Substitutions in a minibinder against an Aeromonas Rap1a/Tai family immunity protein

The starting design is an 80-residue helical minibinder that lies against helices and loops of its target, a Rap1a/Tai family immunity protein from Aeromonas. All structures and outcomes here are computed rather than measured, so every verdict on binding is a prediction drawn from a modelled interface.

Target sequence: MNTVNNLLAGSMLFLGALFPFTASAAFYSGNDLIEVCESTKSDPVYFQKSSECRAYIAGVYDSFTGYEFCPPQDVTMGQVVKIAKKYISNNPELTHKQAMVLVLSSLIDAFPCKKNN

Starting design: SLMAFLLNDKGREEFVEKNRRLFRKYGIDEKDENEVLSLLLEFGLFLKARGVDTRGDPEDPEFARRIREEFAEFLRERAA

Predicted structure:
Amino acid sequence: MNTVNNLLAGSMLFLGALFPFTASAAFYSGNDLIEVCESTKSDPVYFQKSSECRAYIAGVYDSFTGYEFCPPQDVTMGQVVKIAKKYISNNPELTHKQAMVLVLSSLIDAFPCKKNN
Amino acid sequence: SLMAFLLNDKGREEFVEKNRRLFRKYGIDEKDENEVLSLLLEFGLFLKARGVDTRGDPEDPEFARRIREEFAEFLRERAA
């Protein structure tokens, strides 16, 4: 009894611990992403918002790099963040769409992968 | 890329039309743009996890058929 219960409890605890912190932050709207990416240093939580902006964009980048877009090896995350912010700024008619869609689209546009040679 | 096609309004509408039967089977509201886009992003991650090559031509019938088969499997696993 205890061995079986410990195995089940261990599996549930491991999955449960991951799930409470895996909120669907990747599916913010573009307007939500703008809120954290365009904060100013006068905002009391500016550094938290700036970190959230960078982390969100880095997460999309890491999820699809080399698969849906093909950046050069020396691209920096600062450059990636600037590309995503510029895309959103240039496309205000799209900012109601999901943030992940906008960030991914910006990277596909900036770093298209070549078709089969 | 496949995601470039699916995230584009025209490509997404074509994909929904060709897979409307699956959308109905799994109760996906094809009129809810945010629900469909979220689903397609999940599908992209499913394809990556399975190592499916998504750099094919969406107009190539064999590539399109394989992607539809993967989409059916994706929805089946998602519903399980």
């Amino acid at each position: 009894m205890n061995t079986v219960n410990n195995l089940l409890a261990g599996s549930m605890l491991f999955l449960g611990a991951l799930f409470p912190f895996t909120a669907s932050a990747a599916f913010y709207s573009g307007n939500d992403l703008i809120e954290v990416c365009e904060s100013t240093k006068s905002d009391p939580v500016y550094f938290q918002k700036s970190s959230e902006c960078r982390a969100y964009i880095a997460g999309v980048y890491d999820s699809f790099t080399g698969y849906e877009f093909c950046p050069p090896q020396d691209v920096t995350m600062g450059q990636v963040v600037k590309i995503a912010k510029k895309y959103i700024s240039n496309n205000p008619e799209l900012t109601h769409k999901q943030a992940m869609v906008l960030v991914l689209s910006s990277l596909i546009d900036a770093f298209p992968c070549k078709k089969n040679n | 890329s496949l995601m470039a096609f699916l995230l584009n309004d025209k490509g997404r509408e074509e994909f929904v039309e060709k897979n409307r039967r699956l959308f109905r089977k799994y109760g996906i509201d094809e009129k809810d743009e945010n629900e469909v886009l979220s689903l397609l992003l999940e599908f992209g991650l499913f394809l990556k996890a399975r190592g499916v090559d998504t750099r094919g031509d969406p107009e190539d019938p064999e590539f399109a058929r394989r992607i539809r088969e993967e989409f059916a499997e994706f929805l089946r696993e998602r519903a399980a």

The binder's first and third helices cover a nonpolar patch formed by target Phe64, Met100, Val101, Leu104 and Ile108. On one side, binder Asp9 and Glu33 form salt bridges with target Lys97, and binder Asn34 and Ser38 hydrogen-bond to target Gln98. On the other, the binder's N-terminus, the end of its third helix and the following loop meet target Asp62, Ser63, Tyr67 and Glu68. Every substitution is made in the binder, and each design is built on the running best and compared with it.

1. The substitution p.Leu45Ile changes a third-helix leucine that rests against target Phe64. Predicted binding is about the same, so the starting design remains the running best. Isoleucine keeps the contact, and binder Arg55 now touches target Cys113. A nonpolar side chain of the same size seems to serve equally well.

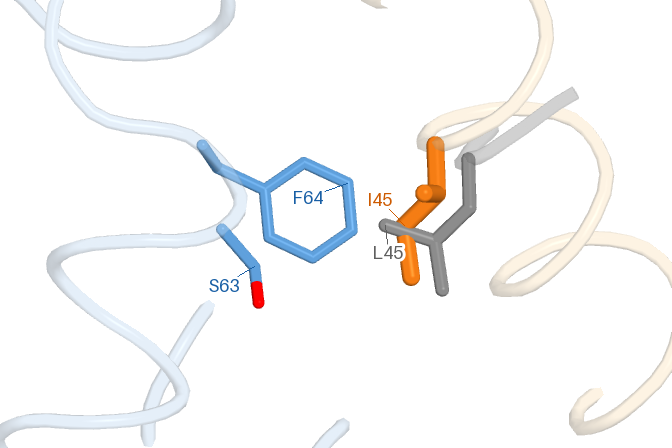
The site of p.Leu45Ile, with the old side chain in gray, the new one in orange, and target Ser63 and Phe64 in blue. Here and below, any dashes link polar atoms that lie close in one sampled model; the text counts only contacts that most of the models share.

2. Next comes p.Leu47Ile/p.Lys48Leu/p.Thr54Ser. All the original residues contact target Tyr67; Lys48 also hydrogen-bonds to the backbone of target Asp62 and Ser63, and Thr54 to target Glu68. This design is a much poorer predicted binder and is dropped. No reliable bound arrangement emerges. Leucine cannot supply lysine's side-chain hydrogen bonds, but the substitutions cannot be judged separately.

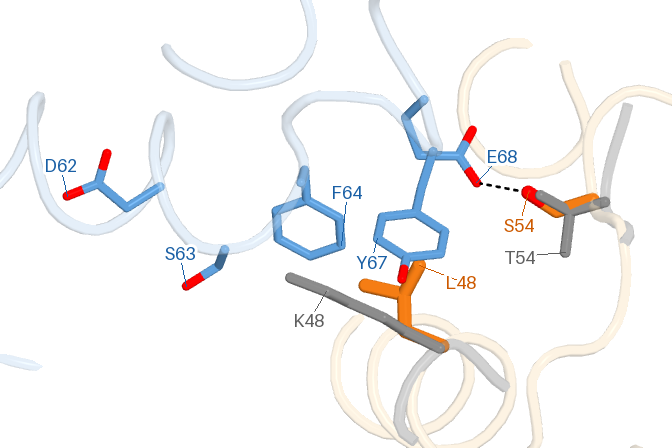
The p.Lys48Leu/p.Thr54Ser substitutions near target Asp62, Ser63, Tyr67 and Glu68.

3. With p.Lys48Glu, only the lysine that reaches the backbone of target Asp62 and Ser63 changes, and its charge is reversed. The modelled interaction gets weaker, and the lysine stays. The binder's placement is again uncertain. Backbone carbonyls accept hydrogen bonds, so they probably suit an ammonium group better than a carboxylate, especially beside an acidic residue.

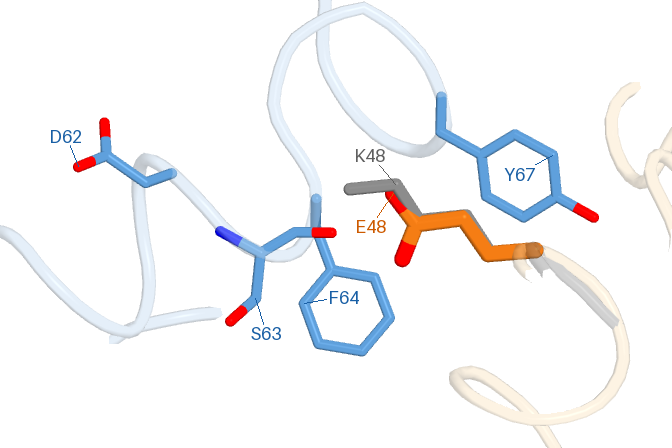
The p.Lys48Glu variant laid onto the earlier design's pose, with target Asp62, Ser63, Phe64 and Tyr67.

4. In the third helix, p.Leu41Tyr replaces a leucine lying against target Met100 and Val101. The result is a much better predicted binder and becomes the running best. Tyrosine keeps Met100, gives up Val101 and reaches target Phe64 and Leu104. Its broad ring probably fills this nonpolar patch more completely.

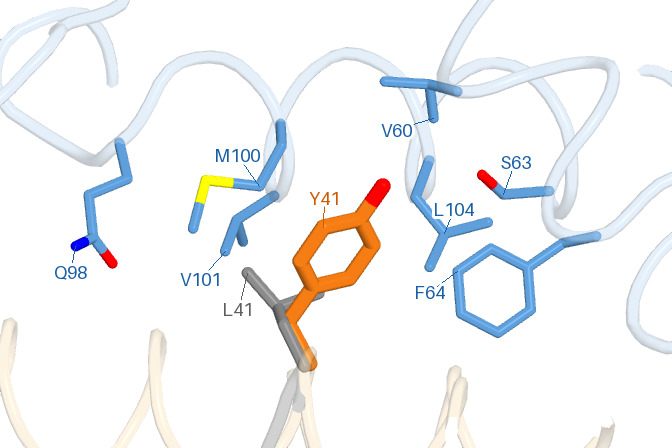
The site of p.Leu41Tyr among target Phe64, Met100, Val101 and Leu104.

5. The loop substitution p.Arg55Gln alters an arginine that only grazes target Tyr67, Cys113 and Asn116. The modelled interaction is essentially unchanged, and arginine is retained. Glutamine hydrogen-bonds to the backbone of target Tyr67 and touches Cys113, while binder Lys48 loses its backbone hydrogen bond to Tyr67. The gains and the loss may cancel.

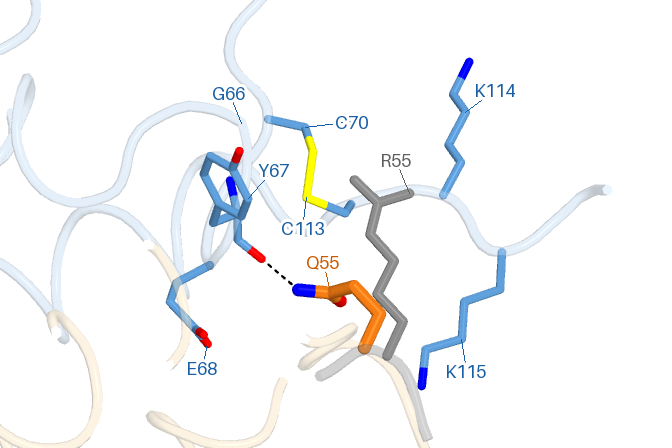
The site of p.Arg55Gln near target Tyr67, Glu68 and Cys113.

6. The substitution p.Leu37Glu puts an acid in place of a third-helix leucine that touches target Val101. The modelled interaction gets stronger, making this the running best. Glutamate still touches Val101 and adds a salt bridge to target Lys97, although binder Leu7 loses target Leu104. The position seems to lie where nonpolar surface meets positive charge, and glutamate can use both.

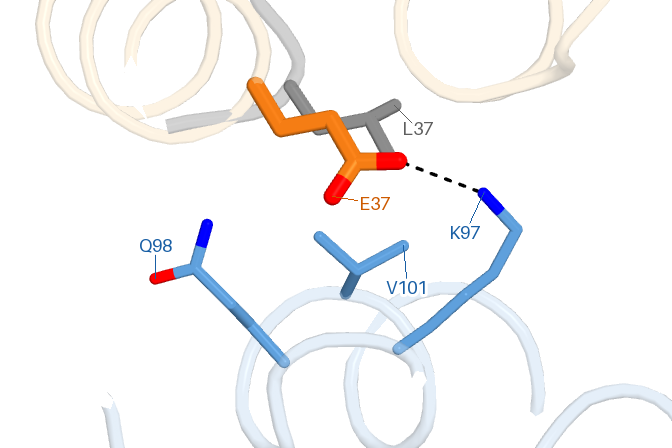
The site of p.Leu37Glu beside target Lys97, Gln98 and Val101.

7. In the first helix, p.Met3Asn replaces a methionine that lies against target Phe64, Glu68 and Leu104 and hydrogen-bonds to Glu68 through its backbone. Predicted binding is far weaker, so methionine stays. Asparagine touches only target Ile108, and binder Ala4, Asn34 and Lys48 also lose contacts. A short polar side chain probably cannot span the surface that methionine covers.

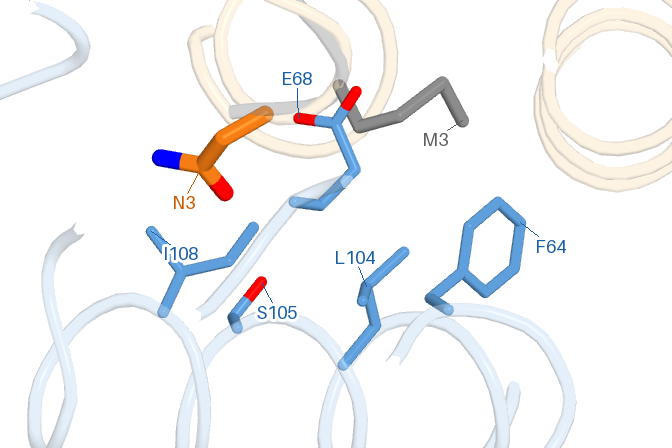
The site of p.Met3Asn among target Phe64, Glu68, Leu104 and Ile108.

8. With p.Glu37Tyr, a ring replaces the glutamate that pairs with target Lys97 and touches Val101. This is a poorer predicted binder, and glutamate is kept. Tyrosine preserves the Val101 contact but not the salt bridge, and binder Asn34 loses its hydrogen bond to target Gln98. Charge appears to matter more than bulk here.

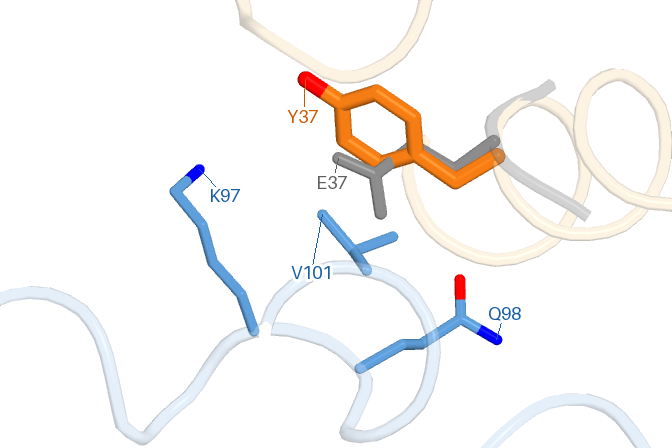
The site of p.Glu37Tyr beside target Lys97, Gln98 and Val101.

9. The design p.Asp9Tyr/p.Gly44Glu/p.Lys48Ser changes the second-helix aspartate paired with target Lys97, a third-helix glycine skimming target Phe64 and Tyr67, and the lysine bonded to the target backbone. The modelled interaction gets much weaker, and none of these is kept. The complex has no dependable predicted geometry. Lost charge pairing, crowding at position 44 and the missing lysine could each contribute.

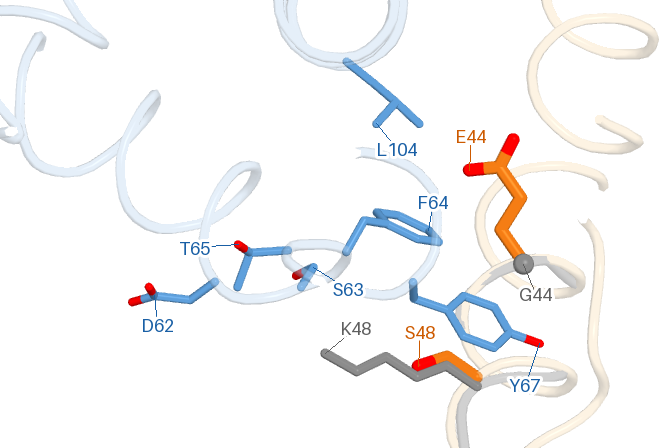
The variant laid onto the earlier design's pose, showing p.Gly44Glu/p.Lys48Ser with target Asp62, Ser63, Phe64 and Tyr67.

10. The substitution p.Thr54Tyr enlarges a loop residue that rests on target Tyr67 and hydrogen-bonds to Glu68. A much poorer predicted binder results, and threonine stays. Tyrosine keeps those contacts and also leans on Glu68, but binder Leu47 and Lys48 lose their backbone hydrogen bonds to Tyr67. The ring may push its neighbours out of position.

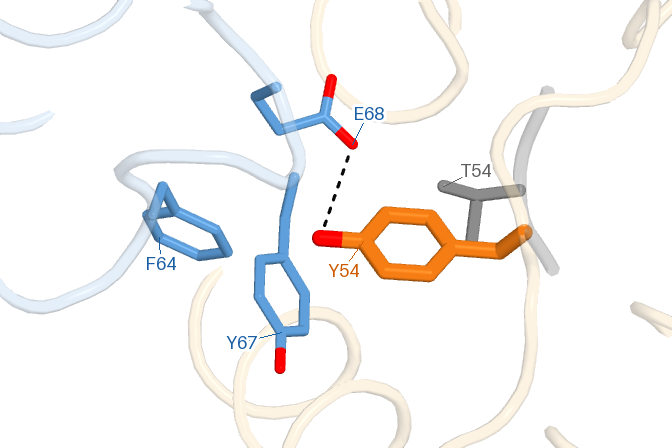
The site of p.Thr54Tyr near target Phe64, Tyr67 and Glu68.

11. With p.Leu45Tyr, the leucine against target Phe64 becomes aromatic. The modelled interaction weakens sharply, so leucine is retained. Tyrosine touches Phe64 and hydrogen-bonds to target Ser63, while binder Lys48 loses its side-chain packing against Ser63 and its bond to the backbone of target Asp62. Since isoleucine is tolerated, the larger ring probably intrudes on space the lysine needs.

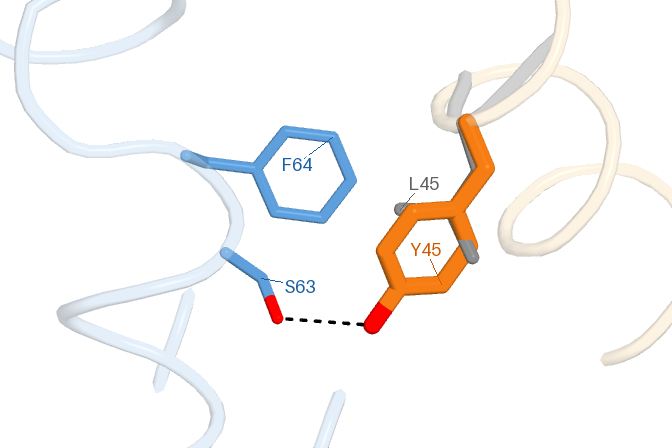
The site of p.Leu45Tyr, with the old binder laid onto the new pose, beside target Ser63 and Phe64.

12. The substitution p.Tyr41Leu restores the original residue in place of the tyrosine covering target Phe64, Met100 and Leu104. This design is a far poorer predicted binder, and tyrosine stays. Leucine returns to target Met100 and Val101, supporting the inference that the ring's wider reach matters even with binder Glu37 present.

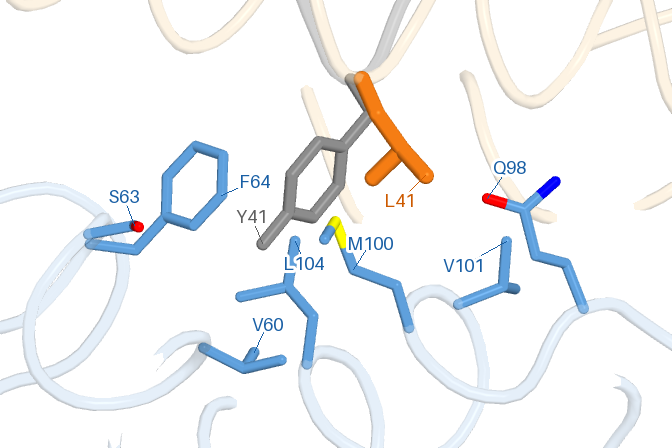
The site of p.Tyr41Leu among target Phe64, Met100, Val101 and Leu104.

13. In p.Leu2Gln/p.Leu7Ile/p.Lys48Val, the original Leu2 brushes target Glu68, Leu7 touches target Val101, and Lys48 bonds to the backbone of target Asp62 and Ser63. The modelled interaction gets much weaker, and the design is set aside. The binder shifts, with Gln2 still skimming Glu68, Ile7 moving to target Leu104 and Ile108, and Val48 lying against target Phe64 and Tyr67. Losing the lysine's side-chain bonds is a plausible cause, though it is not isolated here.

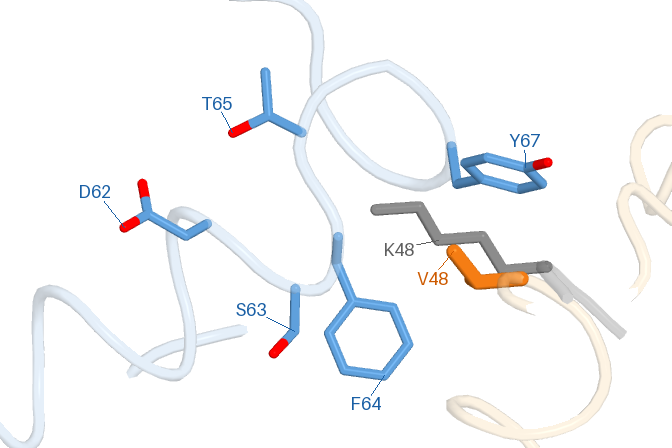
The site of p.Lys48Val near target Asp62, Ser63, Phe64 and Tyr67.

14. The design p.Leu7Met/p.Glu37Asp/p.Arg55Asn changes the leucine against target Val101, the glutamate contacting target Lys97 and Val101, and an arginine that now has no consistent partner. It is a better predicted binder and becomes the running best. Met7 and Asp37 keep their predecessors' contacts, while Asn55 lightly touches target Asn116. Such similar contacts do not explain the gain, and no single substitution can be credited.

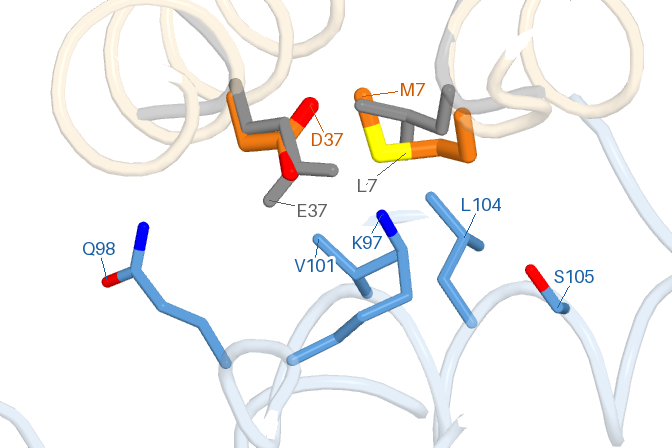
The p.Leu7Met/p.Glu37Asp substitutions near target Lys97, Val101 and Leu104.

15. The substitution p.Gly44Asp adds an acidic side chain where glycine just skims target Phe64 and Tyr67. Predicted binding becomes far weaker, so glycine stays. Aspartate presses against target Phe64 and Glu68, bringing negative charges together, and binder Leu2 and Met3 lose their backbone hydrogen bonds to Glu68. Crowding and repulsion are both likely.

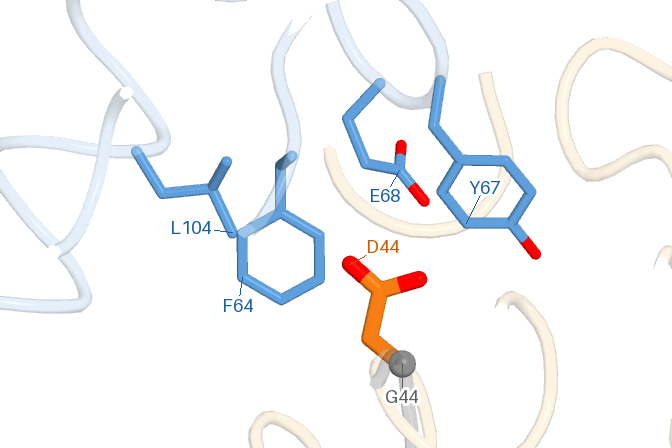
The site of p.Gly44Asp among target Phe64, Tyr67, Glu68 and Leu104.

16. In p.Ser38Arg/p.Gly44Leu/p.Val52Thr, the same glycine changes along with a serine hydrogen-bonded to target Gln98 and a loop valine whose backbone bonds to target Tyr67. This is a much poorer predicted binder and is dropped. Thr52 keeps the backbone bond, Arg38 trades Gln98 for target Phe27 and Met100, and Leu44 meets target Phe64. Binder Leu2 and Met3 again lose their bonds to target Glu68, suggesting that even uncharged bulk at position 44 interferes, although the other substitutions may contribute.

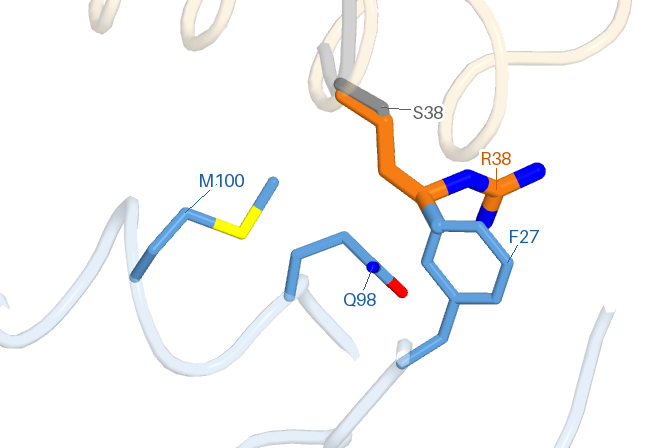
The site of p.Ser38Arg near target Phe27, Gln98 and Met100.

17. With p.Thr54Gln, a longer polar residue replaces the threonine contacting target Tyr67 and Glu68. The modelled interaction gets far weaker, and threonine is retained. Glutamine touches Glu68 without hydrogen-bonding to it and leaves Tyr67, while binder Asp37 loses its salt bridge. Taken with the tyrosine result, this suggests that the site needs a compact side chain.

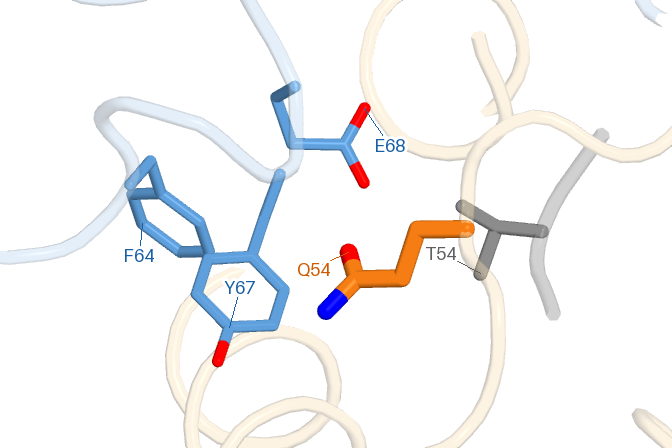
The site of p.Thr54Gln near target Phe64, Tyr67 and Glu68.

18. The design p.Leu2Phe/p.Met7His/p.Asp9Glu alters a leucine whose backbone bonds to target Glu68, the methionine against target Val101, and the aspartate paired with target Lys97. It is a much poorer predicted binder and is not kept. His7 still touches Val101, but Phe2 only grazes Glu68 and Glu9 has no stable partner. Binder Met3 also loses contacts, so the first helix may sit less well, though the responsible substitution is unclear.

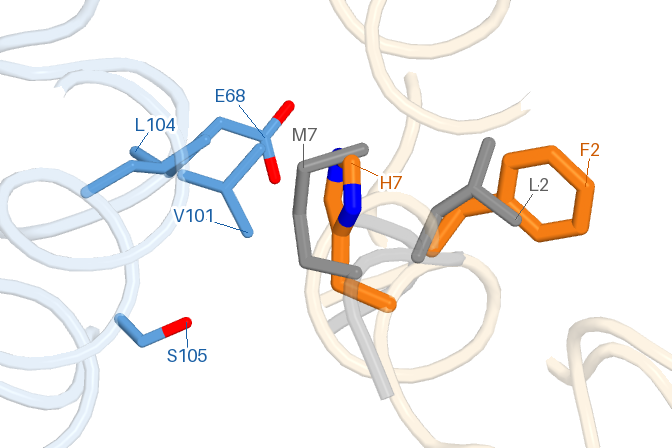
The p.Leu2Phe/p.Met7His substitutions near target Glu68, Val101 and Leu104.

The overall best is design 14, which differs from the start by p.Leu7Met/p.Leu37Asp/p.Leu41Tyr/p.Arg55Asn. It is a much better predicted binder than the starting design, and its interface is modelled with confidence.

Final design: SLMAFLMNDKGREEFVEKNRRLFRKYGIDEKDENEVDSLLYEFGLFLKARGVDTNGDPEDPEFARRIREEFAEFLRERAA

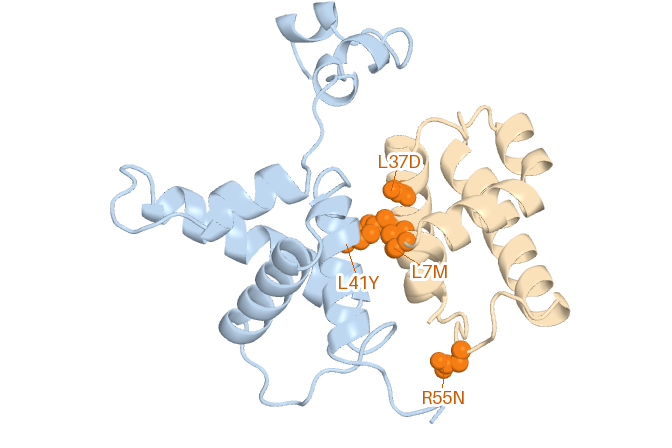
The whole final complex, with the target in pale blue, the binder in pale orange and the side chains that differ from the start as orange spheres.

Against this target, the predictions favor broad coverage of the nonpolar patch around target Phe64, Met100 and Leu104, supplied by tyrosine at binder position 41 and methionine at position 3. Beside it, they favor a medium aliphatic residue at position 45 and an acid at position 37 to pair with target Lys97. Binder Met7 against target Val101 and Asp9 against Lys97 belong to the best design, but neither is tested alone. Position 55 appears tolerant.

Along target Asp62 to Glu68, the predictions favor lysine at binder position 48 to donate hydrogen bonds, compact threonine at 54, and glycine at 44 to leave room. They disfavor a short polar residue at 3, large side chains at 54, an aromatic ring at 45, and an acid at 44 or 48. A new contact is unlikely to help if it costs the surrounding hydrogen bonds to target Asp62, Tyr67 or Glu68.